# Mutations of a nanobody against a class II aldolase/adducin domain protein

The target is a bacterial class II aldolase/adducin N-terminal domain-containing protein. Its site comprises a β-strand, two helical segments and adjoining loops. The effects reported here are expectations from predicted structures, not measurements, and real binding may differ.

Target sequence: MGAGDLSAFRSAGRTLFSLGLVKASEGNLSSFDGERLVITRTGSELARLGQGDVLEGTPDAPPLDASSDLALHLEMYRERGPGAIAHAHPPGTVPEDWGEGQAHGTYAHAPTLEDAVDHLVLEARERG

Starting nanobody (VHH, 125 residues): EVQLVESGGGLVQPGGSLRLSCAASGVISSINTMGWFRQAPGKGREFVATHYSSFSSGRTNYADSVKGRFTISRDNAGNSVYLQMNSLRAEDTAVYYCLFQWPIVTLGNPKSDYWGQGTQVTVSS

Computed backbone of the complex, before any changes:
Amino acid sequence: MGAGDLSAFRSAGRTLFSLGLVKASEGNLSSFDGERLVITRTGSELARLGQGDVLEGTPDAPPLDASSDLALHLEMYRERGPGAIAHAHPPGTVPEDWGEGQAHGTYAHAPTLEDAVDHLVLEARERG
Amino acid sequence: EVQLVESGGGLVQPGGSLRLSCAASGVISSINTMGWFRQAPGKGREFVATHYSSFSSGRTNYADSVKGRFTISRDNAGNSVYLQMNSLRAEDTAVYYCLFQWPIVTLGNPKSDYWGQGTQVTVSS
């Protein structure tokens, strides 16, 4: 994992937290370059990501402590190709009882984490 | 809703070239990704190339297996994407699918990914 990975993850996480799109350990972030997957650790707090909160692996050998949304991130990369994914819970989403084991909230896939976060911010503003 | 119309597939000898085209209709925002995936017989769908369009700029991405040989380009006015395929090899034989994607994904609804019906590319002596 390169130093630029942690920096981009920290920046994205702080932006989502500061704008109220995630609380406590909500949300998760990942990037995928076609070979290497980088993803936030389960239970990490996006507002204060440290070195141990950003894990590296591959789709075939993913990190053991990765976010509970790992399978969803991998499916999106399979369907969309490389890039970055940011996941947050914008205000006004549907009730949390959408079904057992079902992911909720909003995801963005874009070339970089900065782009993905920008899309989540724009989506949150459009919803109100 | 987005609809995609692909064209340009065919039979070509190794070392030859083809150009695929895909036109999207029903596009309501200039911020989106278009691109190509392919599927060879008996194999899974494989990423080929994408073009992400954002405001005044675009960003391309390519599978390692096609870098230097394939070039994706985009016609902003027509919401069309093109794949110029040069130095074709037998392993490039596949059905090529055009894709269109909104950056935001809300699982369940609304639909964020759209696929064409595919165009066959066959590279054979």
């Amino acid at each position: 994992m390169g130093a630029g990975d942690l920096s981009a993850f920290r920046s994205a996480g702080r932006t989502l937290f500061s704008l109220g799109l995630v609380k406590a350990s909500e949300g998760n972030l990942s990037s995928f370059d076609g070979e290497r997957l980088v993803i936030t650790r389960t239970g990490s707090e996006l507002a204060r990501l440290g070195q141990g909160d950003v894990l590296e692996g591959t789709p075939d050998a993913p990190p053991l402590d990765a976010s509970s949304d790992l399978a969803l991130h991998l499916e999106m990369y399979r369907e969309r190709g490389p890039g970055a994914i940011a996941h947050a819970h914008p205000p006004g989403t549907v009730p949390e009882d959408w079904g057992e084991g079902q992911a909720h909230g909003t995801y963005a896939h874009a070339p970089t984490l900065e782009d993905a976060v920008d899309h989540l911010v724009l989506e949150a503003r459009e919803r109100g | 809703e987005v609809q995609l119309v692909e064209s340009g597939g065919g039979l070509v000898q190794p070392g030859g070239s083809l150009r695929l085209s895909c036109a999207a209709s029903g596009v309501i925002s200039s911020i989106n990704t278009m691109g190509w995936f392919r599927q060879a017989p008996g194999k899974g769908r494989e990423f080929v190339a994408t073009h992400y369009s954002s405001f005044s700029s675009g960003r391309t991405n390519y599978a390692d297996s096609v870098k230097g040989r394939f070039t994706i380009s985009r016609d902003n006015a027509g919401n069309s994407v093109y794949l110029q395929m040069n130095s074709l090899r037998a392993e490039d034989t596949a059905v090529y699918y055009c894709l269109f994607q909104w950056p935001i994904v809300t699982l369940g609804n609304p639909k964020s990914d759209y696929w064409g019906q595919g165009t066959q590319v066959t590279v054979s002596s």

Numbering is sequential along each chain and follows no antibody scheme. In the starting design, the binder's CDR3 pairs with the strand through backbone hydrogen bonds, from P103 to target H109 and from V105 to target Y107. CDR1 and CDR2 reach target H119, while framework residues F37 and F47 cover target E79 to P82.

## Trial 1: V105→I + S112→Y

If V105→I + S112→Y were made, binding would probably be compromised. Binder I105 keeps valine's contacts with target M76 and Y107 and adds R80, which Y112, like serine, only grazes. Binder N61 loses target P82, but the contacts offer no clear explanation.

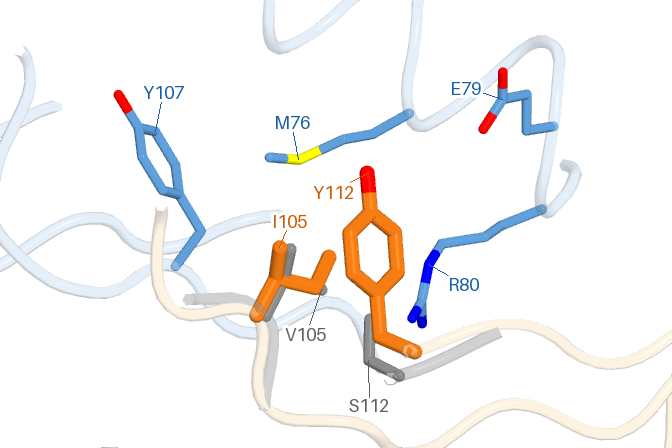
V105→I + S112→Y near target M76, R80 and Y107, with old side chains gray, new ones orange and target residues blue. In every panel, a dashed line is a polar contact in that particular model; the text follows the consensus of the predictions, so the two can differ.

## Trial 2: I104→F + L107→M

I104→F + L107→M yields a far looser predicted binder. The model cannot place the mutant reliably. Binder I104 normally lies against target T106, H119, L120 and E123, where a phenyl ring may not fit, although methionine could share the blame.

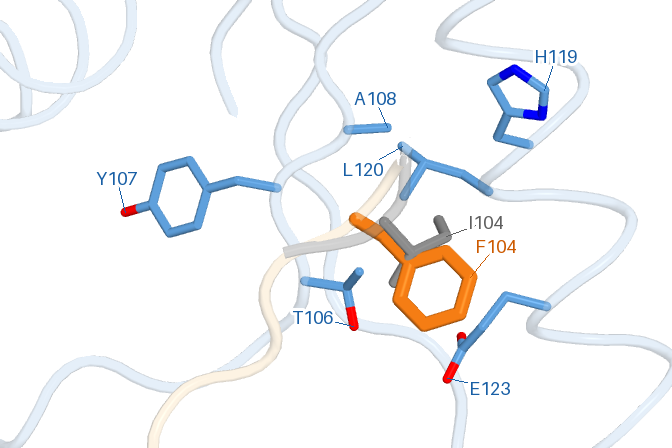
I104→F among target T106, H119, L120 and E123.

## Trial 3: Y52→H + S112→E

The Y52→H + S112→E mutant is expected to bind much less avidly than the running best. In CDR2, H52 retains tyrosine's packing on target P111 and hydrogen bond to H119, while E112 loses a marginal contact with target R80. New contacts form elsewhere, leaving the large decline unexplained.

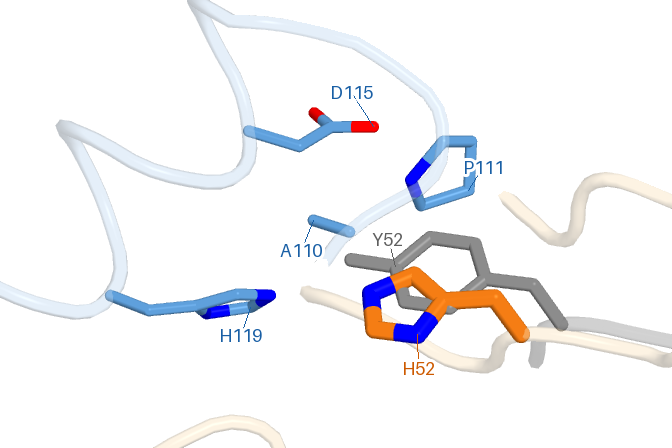
Y52→H beside target P111, D115 and H119.

## Trial 4: Q101→E + W102→S + L107→I

With Q101→E + W102→S + L107→I engineered in, the binder is predicted to be a far looser partner. Binder E101 gains a salt bridge to target R80, but binder D113 loses its own, and glutamine's hydrogen bond to the target E79 backbone disappears. I107 keeps target Y107 but loses L72 and A103. These losses may outweigh the gains.

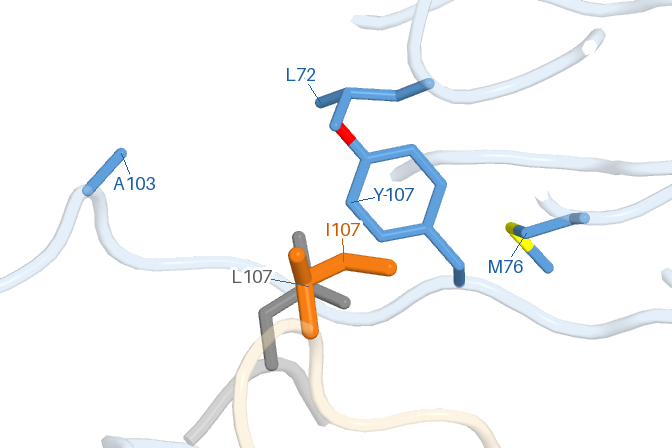
L107→I near target L72, A103 and Y107.

## Trial 5: Y52→F + P103→A + I104→M

If Y52→F + P103→A + I104→M were made, predicted binding would be severely compromised. No dependable complex emerges. Phenylalanine lacks the hydroxyl for bonding to target H119, and the other mutations may loosen the CDR3 segment resting on that histidine.

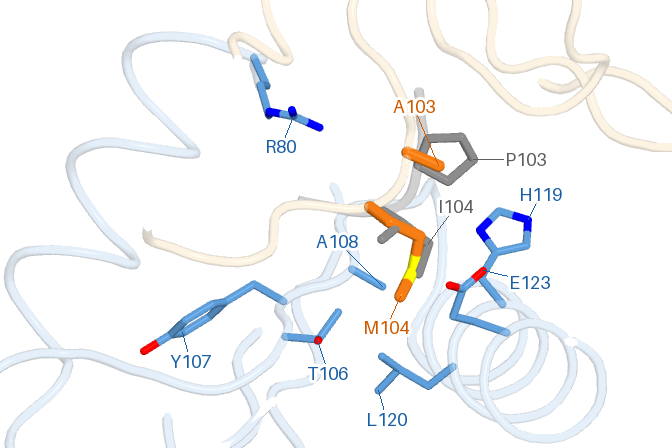
P103→A + I104→M near target T106, H119, L120 and E123.

## Trial 6: T50→E + P103→Q

T50→E + P103→Q gives a much weaker modelled binder, with an uncertain orientation. T50 in CDR2 only skims target R80, whereas P103 bonds to the strand and lies against target H119. Losing proline's rigidity may matter, as may the added charge.

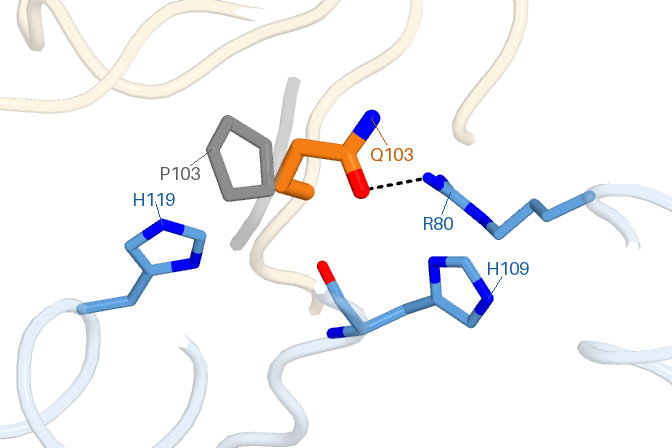
P103→Q near target R80, H109 and H119.

## Trial 7: W102→E + V105→F + L107→Y

The W102→E + V105→F + L107→Y mutant is expected to bind less avidly than the running best. The backbone hydrogen bonds persist, and F105 adds packing on target R80 and A108. The new tyrosine keeps target L72 but trades target A103 and Y107 for H104, and binder N61 loses target P82. No single cause stands out.

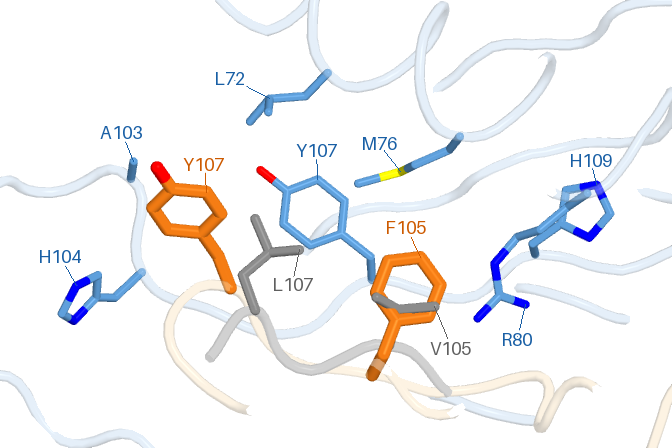
V105→F + L107→Y near target L72, M76, R80, H104 and Y107.

## Trial 8: Y52→W + R59→H + Q101→E

With Y52→W + R59→H + Q101→E introduced, the target is predicted to find the binder a much looser partner. The mutant has no reliable placement. Binder Y52 and R59 both normally rest on target P111, so replacing them may unseat CDR2. Glutamate also cannot donate glutamine's hydrogen bond to the target E79 backbone.

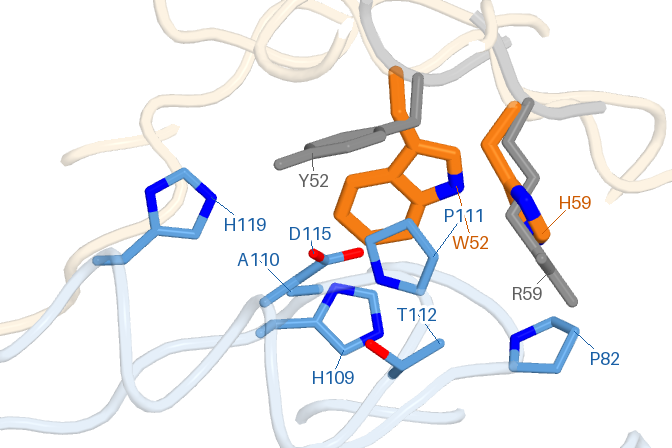
Y52→W + R59→H around target P111, D115 and H119.

## Trial 9: P103→H + D113→Q

If P103→H + D113→Q were made, modelled binding would suffer greatly. The bound geometry is uncertain. The mutations remove both proline's backbone constraint and the charge that pairs with target R80, and either loss could be responsible.

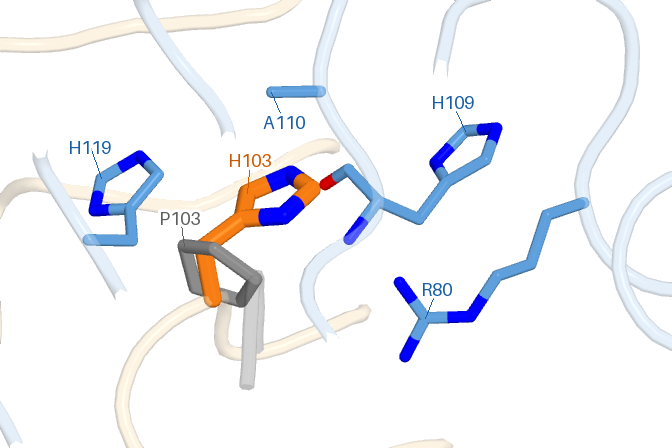
P103→H, laid onto the earlier design's pose, near target R80, H109 and H119.

## Trial 10: R59→S + T106→E

R59→S + T106→E, applied to the starting design, yields a tighter predicted binder. Binder T106 only brushes the target, whereas E106 packs against and hydrogen-bonds to target T106 and forms a salt bridge with target R127, despite the nearby acidic E123. S59 largely withdraws from target P111, and binder Y52 gains target D115. Either mutation may contribute, and both are carried forward.

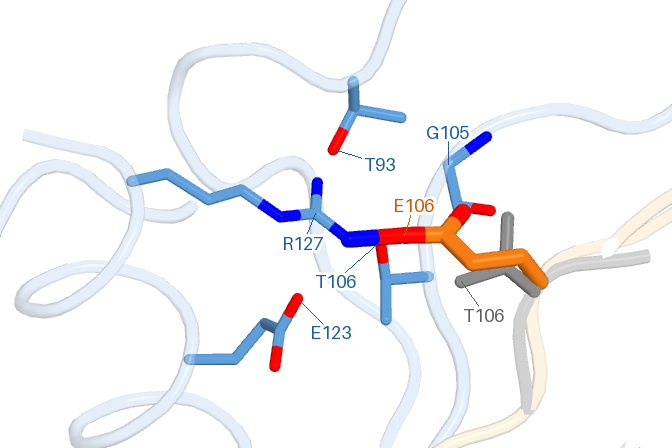
T106→E beside target T106, E123 and R127.

## Trial 11: I31→E + W102→Y + L107→W

The I31→E + W102→Y + L107→W mutant is expected to bind more avidly than the running best. In CDR1, E31 adds a hydrogen bond to target H119 while keeping isoleucine's packing there. Y102 preserves the backbone bond to target R80, and the broad W107 ring exchanges target A103 and Y107 for L72 and H104. Binder Y52 gains target A110 as binder N61 loses target P82. A polar partner for histidine plausibly helps, but no effect is isolated. All three mutations join the running best.

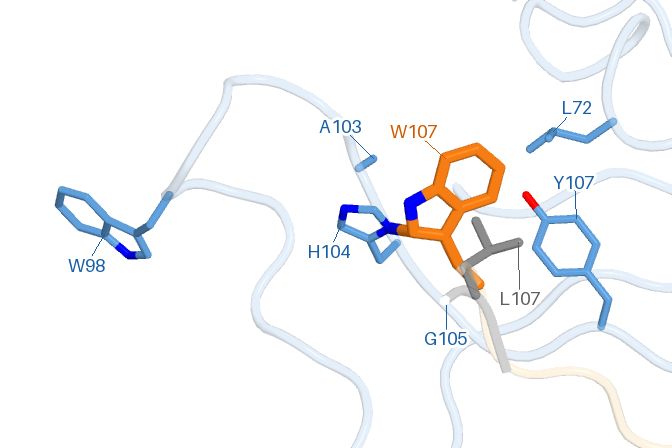
L107→W near target L72, A103, H104 and Y107.

## Trial 12: Y52→G + Q101→N

With Y52→G + Q101→N engineered in, the binder becomes a far looser predicted partner. Glycine forfeits the ring's packing on target A110, P111 and D115 and its hydrogen bond to H119, a likely source of the decline. The shorter N101 bonds to target R80 instead of the E79 backbone, and binder W107 loses target H104.

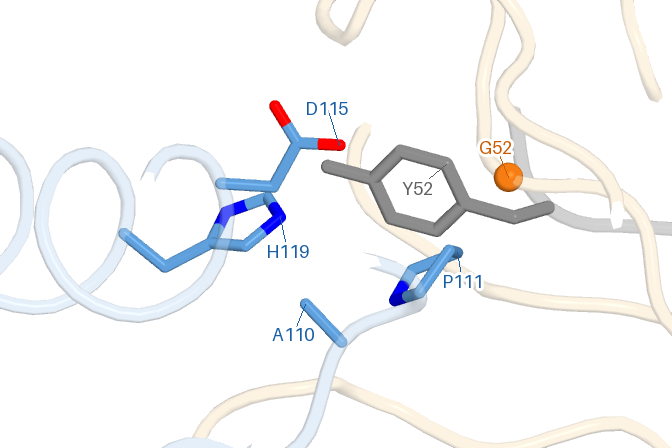
Y52→G beside target A110, P111, D115 and H119.

## Trial 13: Y102→Q + D113→Y

If Y102→Q + D113→Y were made, computed binding would be greatly compromised. Q102 keeps the backbone bond to target R80, but Y113 abandons the R80 salt bridge for contacts with target E79. Binder Q101 shifts its hydrogen bonding from target E79 to R80. Neutral partners may serve this arginine less well, although losing the ring at binder position 102 could also matter.

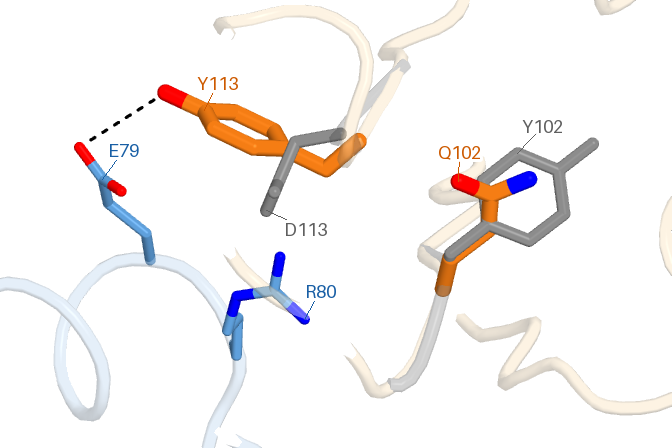
Y102→Q + D113→Y near target E79 and R80.

## Trial 14: S54→G + E106→L

S54→G + E106→L yields a binder predicted to be about equivalent to the running best, and is not kept. L106 still packs on target T106 but loses the hydrogen bond and the salt bridge to target R127. Binder position 54 makes no stable contact either way, yet its CDR2 neighbours F55 and S56 gain some. The salt bridge is thus either dispensable or compensated.

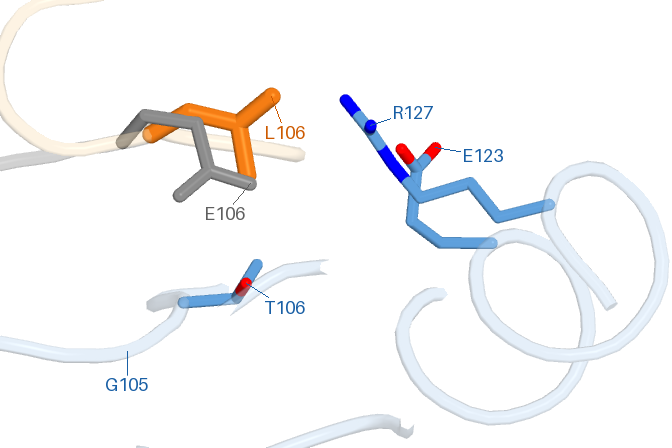
E106→L beside target T106, E123 and R127.

## Trial 15: S54→G + S112→T

The S54→G + S112→T mutant is expected to bind much as the running best does, and is not retained. T112, like serine, scarcely reaches target R80. Binder F55 gains packing on target D118, H119 and L122, perhaps because glycine frees the loop, but without evident benefit.

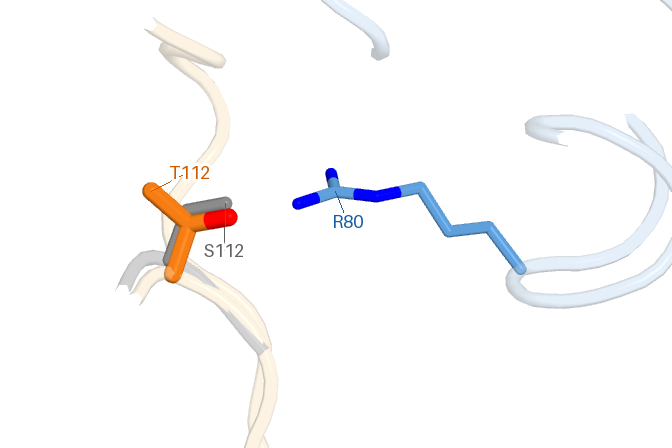
S112→T near target R80.

## Trial 16: Y52→R + V105→K

With Y52→R + V105→K introduced, the binder is modelled as a far looser partner, without a trustworthy arrangement. Long cationic side chains replace the ring on target P111 and the valine on target M76, and probably suit neither nonpolar contact.

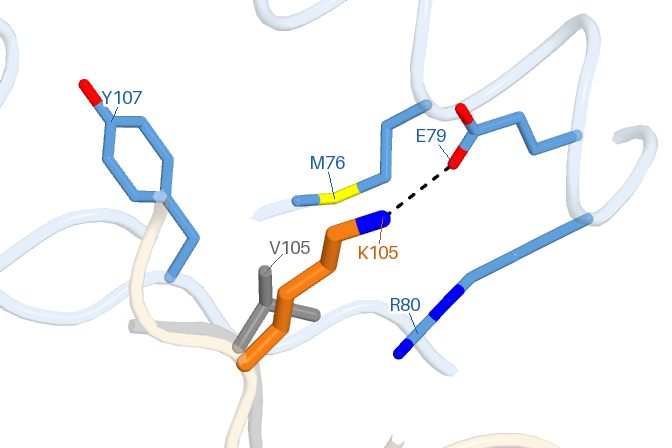
V105→K near target M76, R80 and Y107.

## Trial 17: T50→I + Y102→L

If T50→I + Y102→L were made, predicted binding would fall sharply. The model finds no convincing complex. Binder T50 hardly meets the target and Y102 bonds through its backbone, so the contacts explain little; these side chains may instead support the binder's own loops.

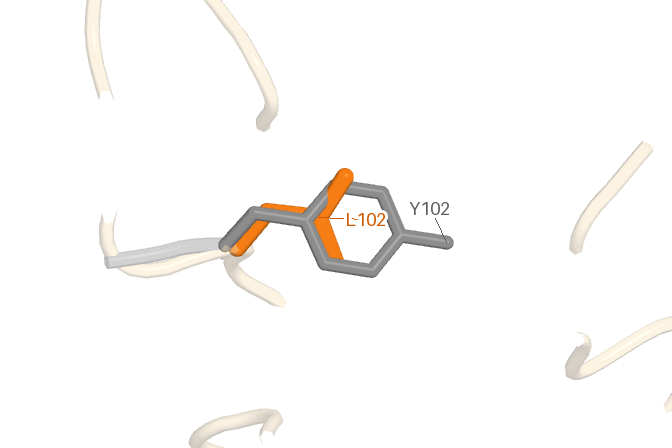
Y102→L, with no target residue close enough to be drawn.

## Trial 18: Y52→R + Y102→F

Y52→R + Y102→F gives a much looser predicted binder, whose position on the target is unresolved. Removing the well-connected Y52 ring is the likelier cause, although a role for the Y102 hydroxyl cannot be excluded.

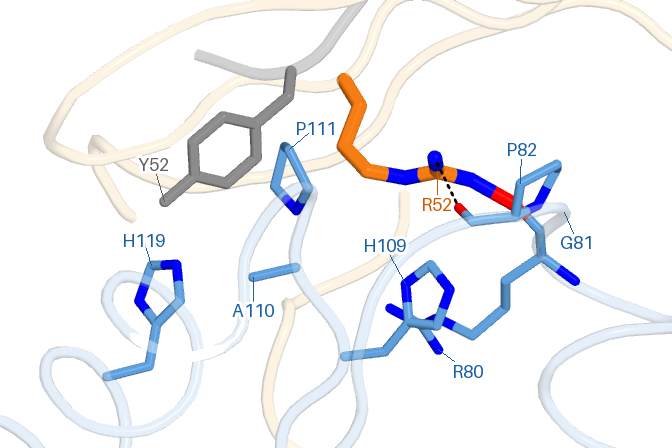
Y52→R near target A110, P111 and H119.

## The resulting design and the target's preferences

The overall best design comes from trial 11 and carries I31→E + R59→S + W102→Y + T106→E + L107→W. It is predicted to bind more tightly than the start, with a confidently modelled interface.

Final sequence: EVQLVESGGGLVQPGGSLRLSCAASGVISSENTMGWFRQAPGKGREFVATHYSSFSSGSTNYADSVKGRFTISRDNAGNSVYLQMNSLRAEDTAVYYCLFQYPIVEWGNPKSDYWGQGTQVTVSS

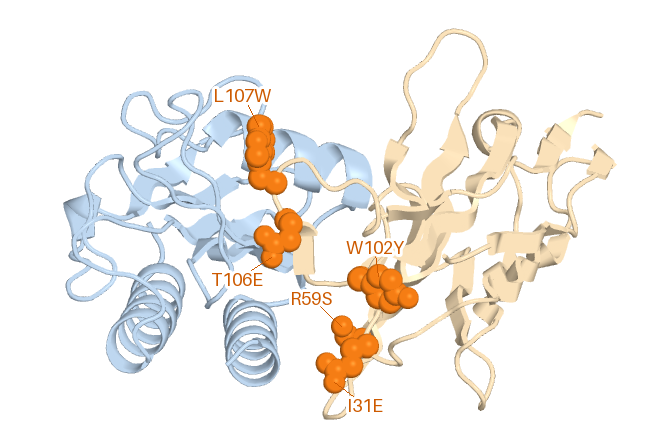
The final complex, with the target pale blue, the binder pale orange and side chains differing from the start as orange spheres.

The predictions favor a CDR3 whose backbone pairs with target Y107 and H109, with proline at binder position 103, isoleucine at 104 and compact valine at 105. Around target H119, they favor a tyrosine at binder position 52 that both packs and hydrogen-bonds, and glutamate at 31. Target E79 to P82 is met by the binder's aromatic F37 and F47, the Q101 amide and the acidic D113. Serine at binder position 59, tyrosine at 102, glutamate at 106 and tryptophan at 107 belong to favored combinations, although leucine at 106 does about as well alongside glycine at 54.

Because every trial combines mutations, these individual preferences remain inferences. The predictions argue against replacing binder Y52, Q101, P103 or I104, enlarging or charging V105, neutralizing D113, or removing the aromatic ring at position 102.